Shaping a minibinder for an Rrf2 family regulator

The target is a bacterial transcriptional regulator of the Rrf2 family. Its site spans several helices and a neighboring stretch of strand and loop.

Target sequence: MKISSKGEYGLRALFDMTQHYDQSPRRSREIGEAQSVPEDYLNQLLITLRKAGLINSLRGPQGGHILARPPQQITLLEVIRELEGDVSPLAHSVEPTPVDKVLIDIWQQVEDETVKILSSVTLEDLLERYNHKQEQVMYYI

The starting binder has 83 residues and three helices: MAERPRFEDLSPEERRALLREMLRLFRRLERAEDAYYRGYAEGEGPPSPEADAEFDRAYAAYVAYYEHNPEPTLEELDEFYQQ

Structure prediction before any mutation:
Amino acid sequence: MKISSKGEYGLRALFDMTQHYDQSPRRSREIGEAQSVPEDYLNQLLITLRKAGLINSLRGPQGGHILARPPQQITLLEVIRELEGDVSPLAHSVEPTPVDKVLIDIWQQVEDETVKILSSVTLEDLLERYNHKQEQVMYYI
Amino acid sequence: MAERPRFEDLSPEERRALLREMLRLFRRLERAEDAYYRGYAEGEGPPSPEADAEFDRAYAAYVAYYEHNPEPTLEELDEFYQQ
């Protein structure tokens, strides 16, 4: 599986909103500056994320974008499927040989493990892993 | 629902026209958002009815164009934006 720029920058946007979930909604300019995402591309991603039910958009003095659900309830699998569409790398052979059928089984196992990993990591888990790595950098000296 | 054509299936002229219009709509949205939030930032309270309505219109136009036209890649946007 290969993550496109859409997937990469969409995850950056969701990560920024995860970091601020208990604080305030994030305006697109703030997300773009914090995560180095061009604002016009970010606005396109935010439309996709809202249609997927992953974010809400609010108006008013504290307006901006916020996760639609707590970050503990949003898995990387859900995010990747919404941003990339079909996550299956498998191509169908018109007339598979016996060795192709064996290879298909192997590729299916790889896909199953990928799905298992991605479904086990939430946006909250991602934030916790990020924070842990930042602490490790602090202790290397 | 009808499947949108892919950006890669467009002629070079169609791609340029699409990207030019998307940039125009983004710039309109950017200006409308700035105007909407200006009063809050300056402590003058909520936006004028005109600024509020323009932000709604600019956002709706941007979303509608995005939903009915092919989605460019980041690379295609970067190349166009730098011109």

All structures and binding effects here are predictions, and none was measured. Every swap is in the binder, and each candidate is made from and compared with the reference, the best design so far.

Do Phe26→Ala and Asp34→Trp give the target a stronger partner? Phe26 rests against target Glu39 and Asp40, and Asp34 forms a salt bridge with target Arg29.

Prediction: No, a weaker one. No reliable bound arrangement emerges, so new contacts are unknown. Losing the ring, the charge or both may be responsible.

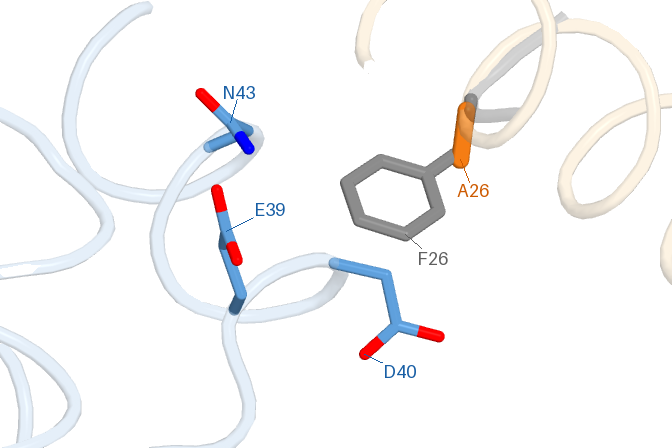
Phe26→Ala, overlaid on the earlier design's pose near target Glu39, Asp40 and Asn43, with the old side chain gray, the new one orange and target residues blue. Dashes in these pictures mark polar contacts in a single prediction; the text counts only contacts that most of the models share.

Does binding survive Met22→His and Asp34→Glu intact? Met22 grazes target Gln44, while Asp34 pairs with target Arg29.

Prediction: Yes, about intact, and the reference stays. His22 brushes target Asp40 and Gln44, and Glu34 finds no lasting partner. New contacts from binder Glu71 and Pro72 to target Gln44 may offset the lost bridge.

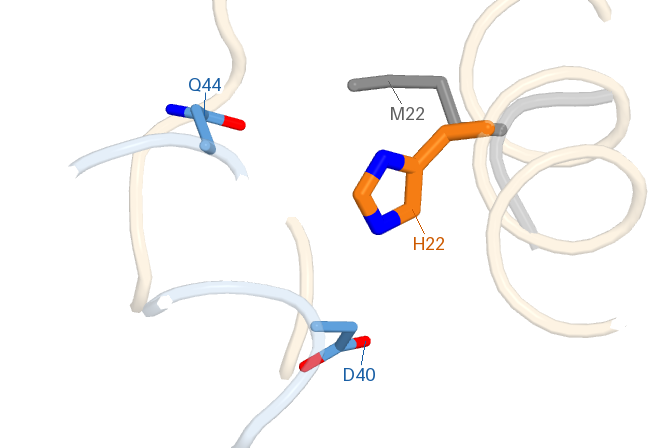
Met22→His beside target Asp40 and Gln44.

Would Tyr36→Trp with Tyr37→Leu make a stronger or a weaker candidate? Tyr36 lies against target Arg59 and hydrogen-bonds to the target's Gly60 backbone; Tyr37 leans on target Arg27.

Prediction: Weaker, it seems. The binder's placement becomes uncertain, leaving no contacts to explain the decline.

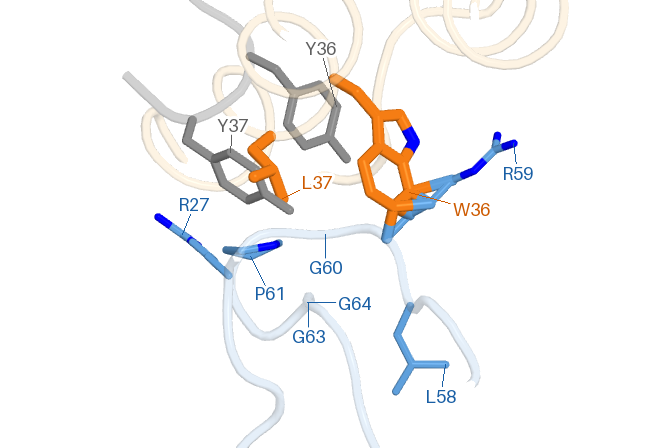
Tyr36→Trp and Tyr37→Leu near target Arg27, Arg59 and Gly60.

Could Glu30→Gln and Tyr62→Phe give a tighter hold? Glu30 bridges to target Arg29 but sits near the like charge of target Glu39. Tyr62, on the second helix, contacts target Asn43 and Ile47 and hydrogen-bonds to the target's Asp40 backbone.

Prediction: Yes, a tighter hold, and this becomes the reference. Gln30 hydrogen-bonds to Glu39, while Phe62 keeps the packing without the hydroxyl. Relieved repulsion plausibly helps, though neither swap is tested alone.

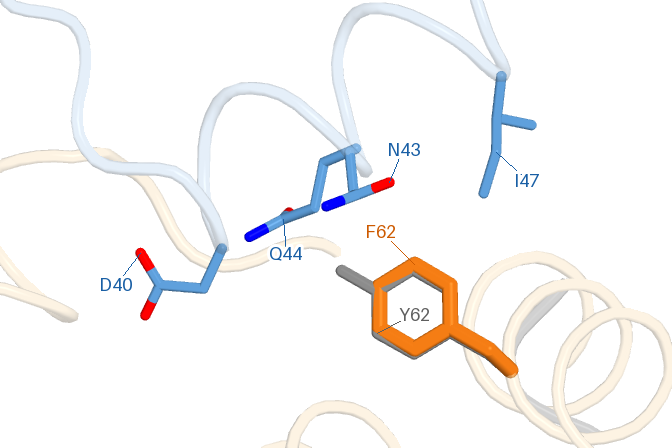
Tyr62→Phe among target Asp40, Asn43, Gln44 and Ile47.

In terms of binding, is Tyr81→Lys an improvement or a regression? Tyr81, on the third helix, touches and hydrogen-bonds to target Asp40.

Prediction: An improvement, and it is carried forward. Lys81 forms a salt bridge with Asp40, which binder Leu23 now also touches. A positive charge apparently suits this carboxylate better than a neutral hydroxyl does.

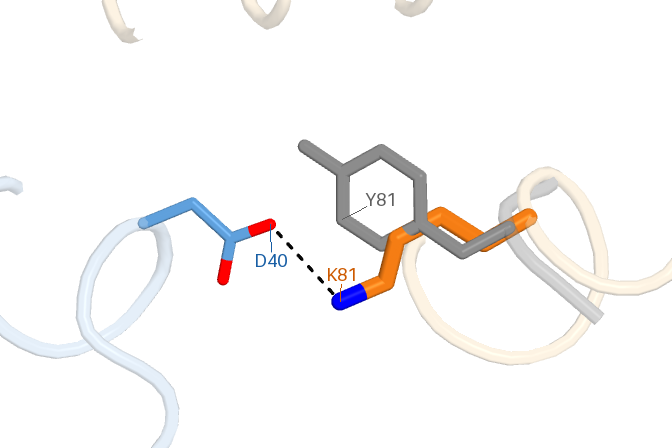
Tyr81→Lys beside target Asp40.

Does Ala41→Tyr offer the target a stronger partner? Binder Ala41 has no regular contact with it.

Prediction: No, a weaker one. The new tyrosine touches and hydrogen-bonds to target Arg27, so the contacts do not explain the loss.

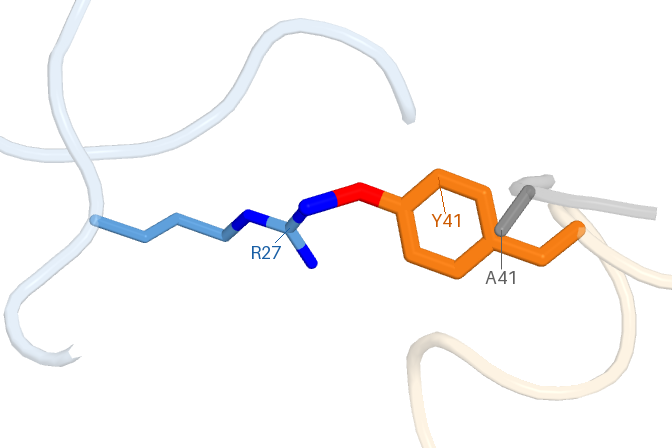
Ala41→Tyr beside target Arg27.

Does binding come through Tyr36→Phe, Asp56→His and Tyr66→Ser intact? Tyr36 contacts target Arg59 and Gly60, and Asp56 bridges to that arginine. Tyr66 covers target Gln44 and Ile47 and hydrogen-bonds to target Thr48.

Prediction: No, it weakens. Phe36 shifts onto target Gly60 and Pro61, His56 merely rests on Arg59, and Ser66 retains only Ile47. Each gives up a polar interaction, so the cost may be shared.

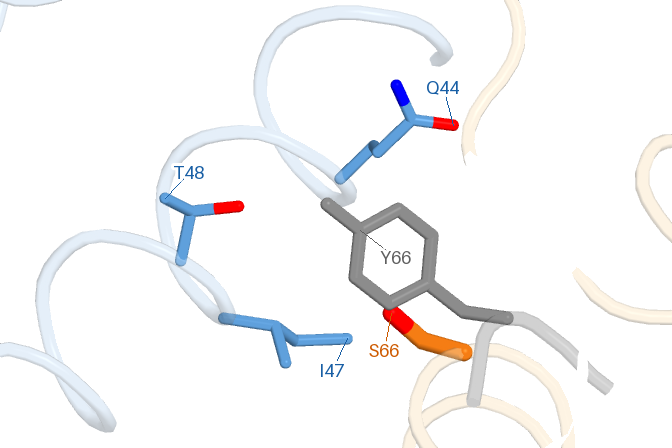
Tyr66→Ser near target Gln44, Ile47 and Thr48.

Would Gly43→Leu make a stronger or a weaker candidate? Gly43 sits in a binder loop with no consistent target contact.

Prediction: Neither; it seems equivalent, and the reference stays. Leucine finds no partner either, which probably explains the indifference.

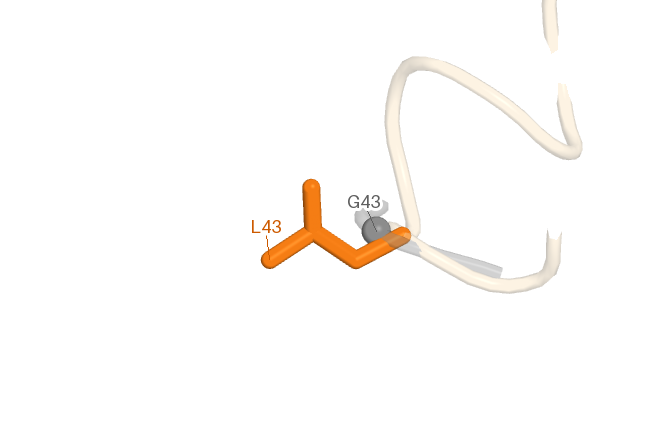
Gly43→Leu, with no target residue close enough to draw.

Could Tyr40→Met and Phe55→Gln tighten the hold? Tyr40 lies over target Gly60 and Pro61, and Phe55 against target Arg59.

Prediction: No, a much looser hold. Met40 keeps only Pro61, Gln55 scarcely reaches Arg59, and binder Gln30 and Tyr36 lose their hydrogen bonds. Flat rings likely support this loop and arginine better than flexible chains do.

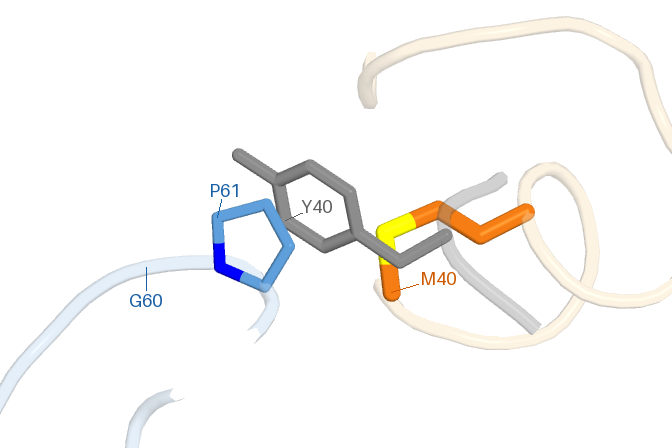
Tyr40→Met beside target Gly60 and Pro61.

Is Glu67→Trp with Leu77→Ile an improvement or a regression? Glu67 forms a salt bridge with target Lys51, and Leu77 nestles against target Tyr41.

Prediction: A large regression. Trp67 touches Lys51 without pairing with its charge, and Ile77, branched nearer the backbone, only skims target Asp40, Tyr41 and Gln44. Either loss could matter.

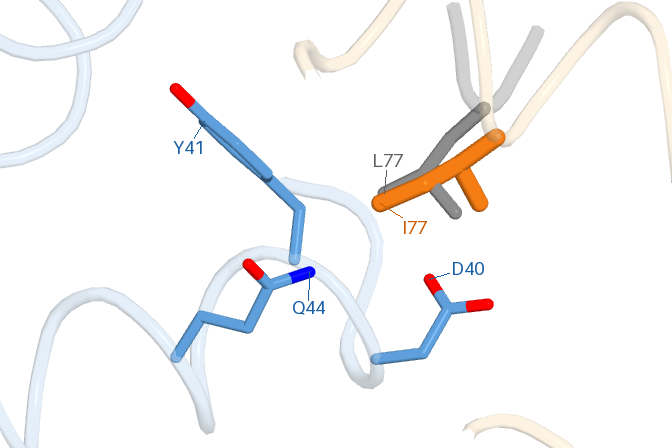
Leu77→Ile near target Asp40, Tyr41 and Gln44.

Could you check whether Phe26→Leu, Phe62→Tyr and Glu67→Asp make a stronger partner? Phe26 meets target Glu39 and Asp40, Phe62 meets target Asn43 and Ile47, and Glu67 pairs with target Lys51.

Prediction: No, a weaker one. Leu26 moves to Asn43, Tyr62 keeps only Ile47, and Asp67 preserves the bridge. Altered packing at 26 and 62 is the likelier cause.

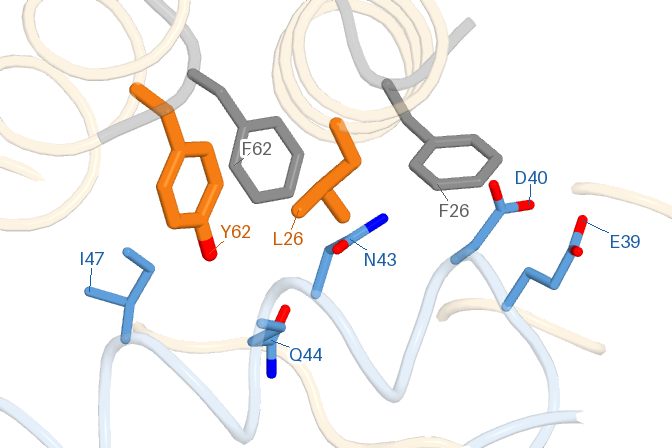
Phe26→Leu and Phe62→Tyr near target Glu39, Asp40, Asn43 and Ile47.

Does binding survive Met22→Thr and Tyr66→Thr intact? Both original residues press on target Gln44, and Tyr66 also reaches target Ile47 and Thr48.

Prediction: No, it weakens. Thr22 hardly meets Gln44, and Thr66 trades its former contacts for a hydrogen bond to target Lys51. Short side chains probably cover too little of this helix.

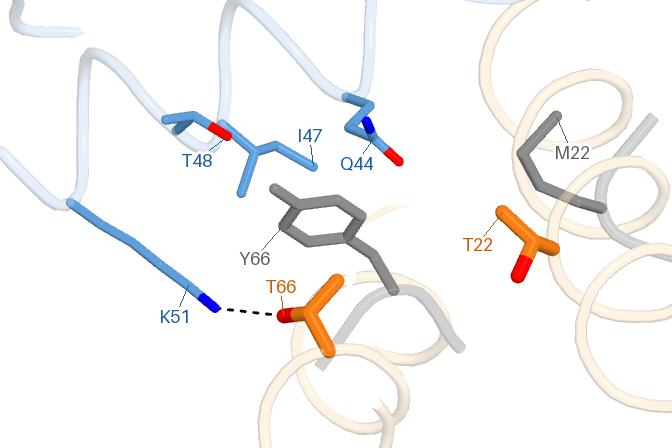
Met22→Thr and Tyr66→Thr near target Gln44, Ile47, Thr48 and Lys51.

Would Tyr59→Glu with Glu67→Asp be a stronger or a weaker candidate? Tyr59 touches and hydrogen-bonds to target Arg50, while Glu67 bridges to target Lys51.

Prediction: Stronger, it seems, making this the reference. Binder Glu59 pairs with target Arg59, Asp67 keeps its bridge, and binder Tyr66 now leans on Lys51. The added charge pairing may be the benefit, though it is not isolated.

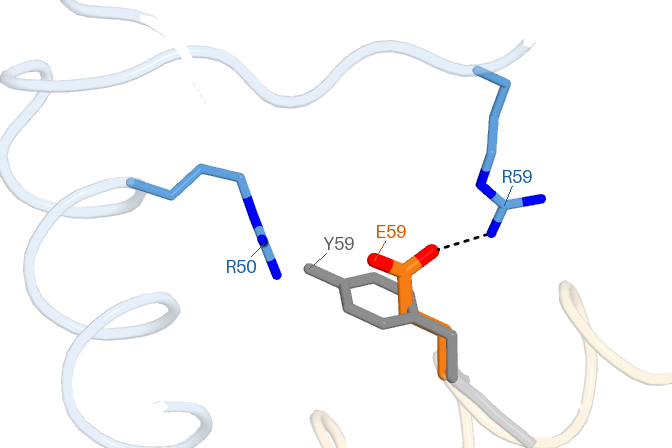
Tyr59→Glu near target Arg50 and Arg59.

Could Tyr36→Phe and Asp56→Ala give a tighter hold? Both original residues engage target Arg59, and Tyr36 also hydrogen-bonds to the target's Gly60 backbone.

Prediction: No, a looser hold. Both replacements make only glancing contact. Binder Tyr37 takes over the backbone bond and binder Asp52 bridges to Arg59, but these apparently fail to replace the lost hydroxyl and carboxylate.

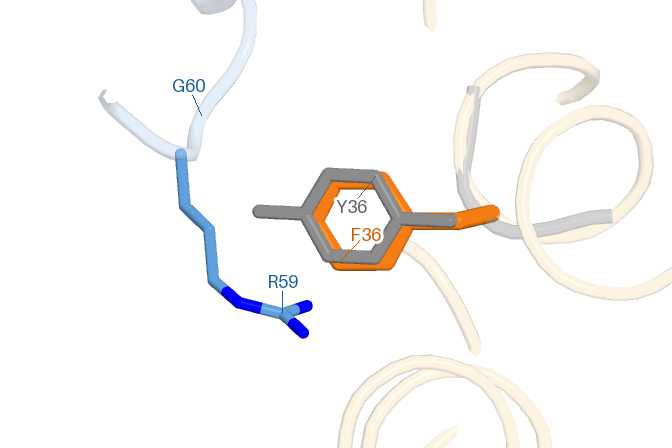
Tyr36→Phe beside target Arg59 and Gly60.

Are Leu23→Glu, Ala51→Val and Leu74→Pro together an improvement or a regression? Leu23 touches target Asp40, Ala51 has no steady partner, and Leu74 sits against target Ser5, Tyr9 and Tyr41.

Prediction: An improvement, and all three are kept. Pro74 retains those contacts, Val51 still has no partner, and binder Met22 joins Glu23 against Asp40, despite the repulsion between the acids. The contacts explain little, although proline might steady the start of the third helix.

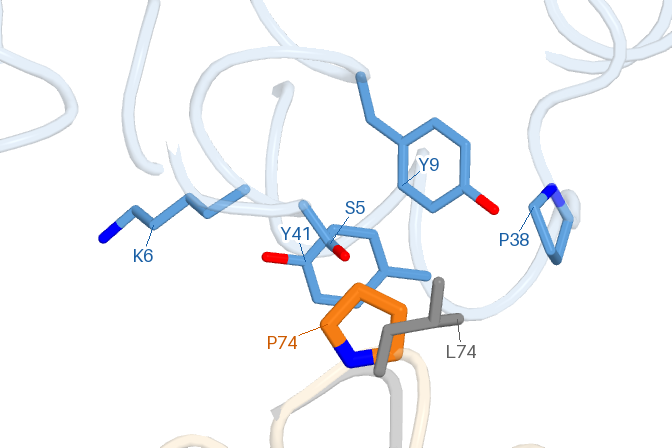
Leu74→Pro near target Ser5, Tyr9 and Tyr41.

Do Ala41→Tyr and Glu71→Asp give the target a stronger partner? Ala41 lacks a regular contact, while Glu71, in a binder loop, lies against target Lys6 in a salt bridge.

Prediction: No, a weaker one. The tyrosine finds no partner, and Asp71 touches target Gln44 instead of Lys6. Aspartate may be too short for the bridge, but Ala41→Tyr is also unfavorable alone.

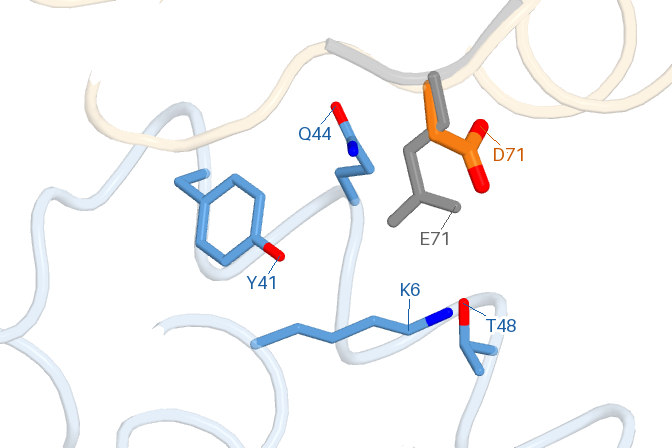
Glu71→Asp near target Lys6 and Gln44.

Does binding survive Glu23→Met and Glu71→Asp intact? Glu23 lies against the like-charged target Asp40, and Glu71 pairs with target Lys6.

Prediction: No, it weakens. Met23 keeps its contact without the repulsion, but binder Met22 leaves Asp40, and Asp71 again exchanges Lys6 for target Gln44. The recurring loss suggests that glutamate's reach matters.

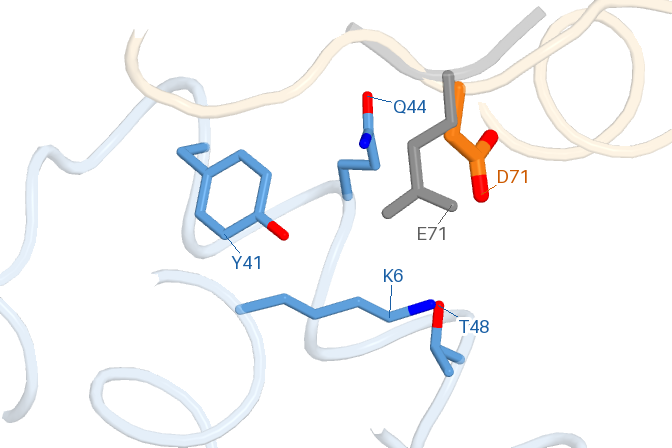
Glu71→Asp with target Lys6, Tyr41, Gln44 and Thr48.

Would Glu23→Met, Ala41→Tyr and Asn69→Gly make a stronger or a weaker candidate? Of the three original residues, only Glu23 steadily touches the target, at Asp40.

Prediction: Far weaker, it seems. Met23 stays on Asp40, the tyrosine meets target Arg27, and Gly69 has no partner. Binder Glu33 and Asp34 gain bridges to that arginine, while binder Met22 and Tyr66 lose some packing. This hardly explains so large a drop; glycine might loosen the loop.

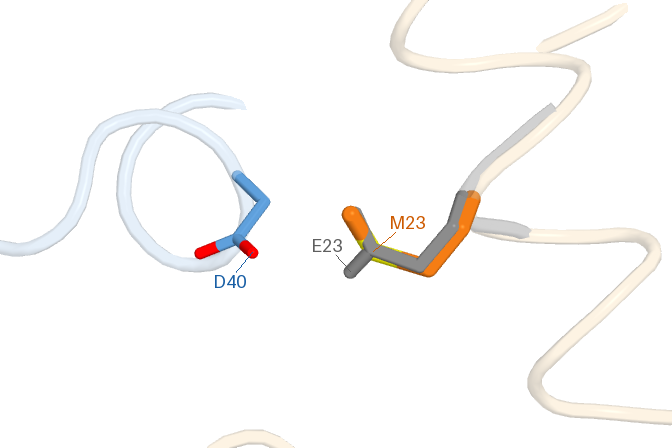
Glu23→Met beside target Asp40.

Could Glu23→Lys, Tyr40→His and Phe62→Glu give a tighter hold? Glu23 adjoins target Asp40, Tyr40 covers target Gly60 and Pro61, and Phe62 spans target Asn43, Gln44 and Ile47.

Prediction: No, a much looser hold. Lys23 finds no partner despite its complementary charge, His40 keeps only Pro61, and Glu62 just brushes Asn43 and Ile47. Replacing a ring with a charge beside nonpolar Ile47 probably contributes.

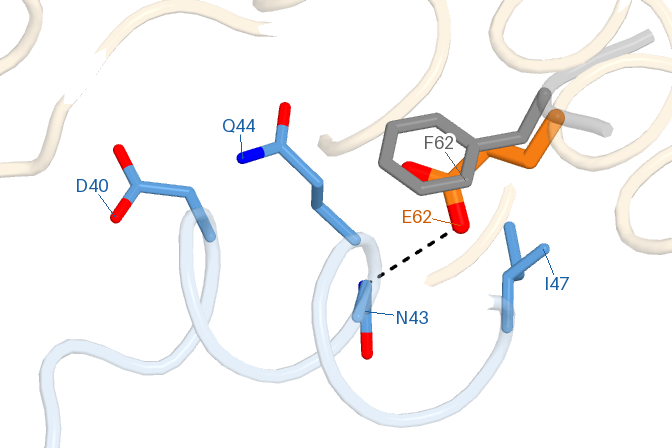
Phe62→Glu near target Asn43, Gln44 and Ile47.

The best design carries Leu23→Glu, Glu30→Gln, Ala51→Val, Tyr59→Glu, Tyr62→Phe, Glu67→Asp, Leu74→Pro and Tyr81→Lys. It is predicted to bind far better than the start, with a confidently modelled interface.

Final sequence: MAERPRFEDLSPEERRALLREMERLFRRLQRAEDAYYRGYAEGEGPPSPEVDAEFDRAEAAFVAYYDHNPEPTPEELDEFKQQ

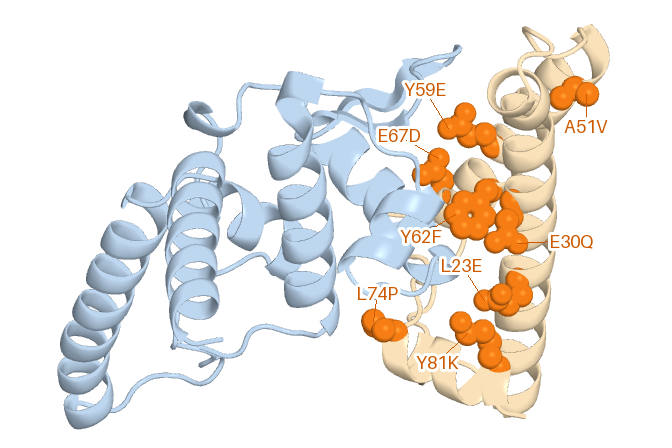
The final complex, with the target pale blue, the binder pale orange and side chains that differ from the start as orange spheres.

What does this target want? The predictions favor aromatic packing, with binder Phe26, Phe62 and Tyr66 along the target's Glu39 to Lys51 helix, and binder Tyr36, Tyr37, Tyr40 and Phe55 around target Arg27 and the Arg59 to Pro61 stretch. Binder Pro74 and Leu77 supply nonpolar contact at target Tyr41.

They also favor matched charges: binder acids at 52, 56 and 59 for target Arg59, an acid at 67 for target Lys51, full-length Glu71 for target Lys6, and Lys81 for target Asp40. Neutral binder Gln30 appears to suit target Glu39.

The predictions argue against shrinking the contact rings, breaking the bridges at binder positions 56, 67 and 71, or placing tyrosine at binder position 41. Since most swaps come in groups, the clearest single-position evidence is for Tyr81→Lys and against Ala41→Tyr.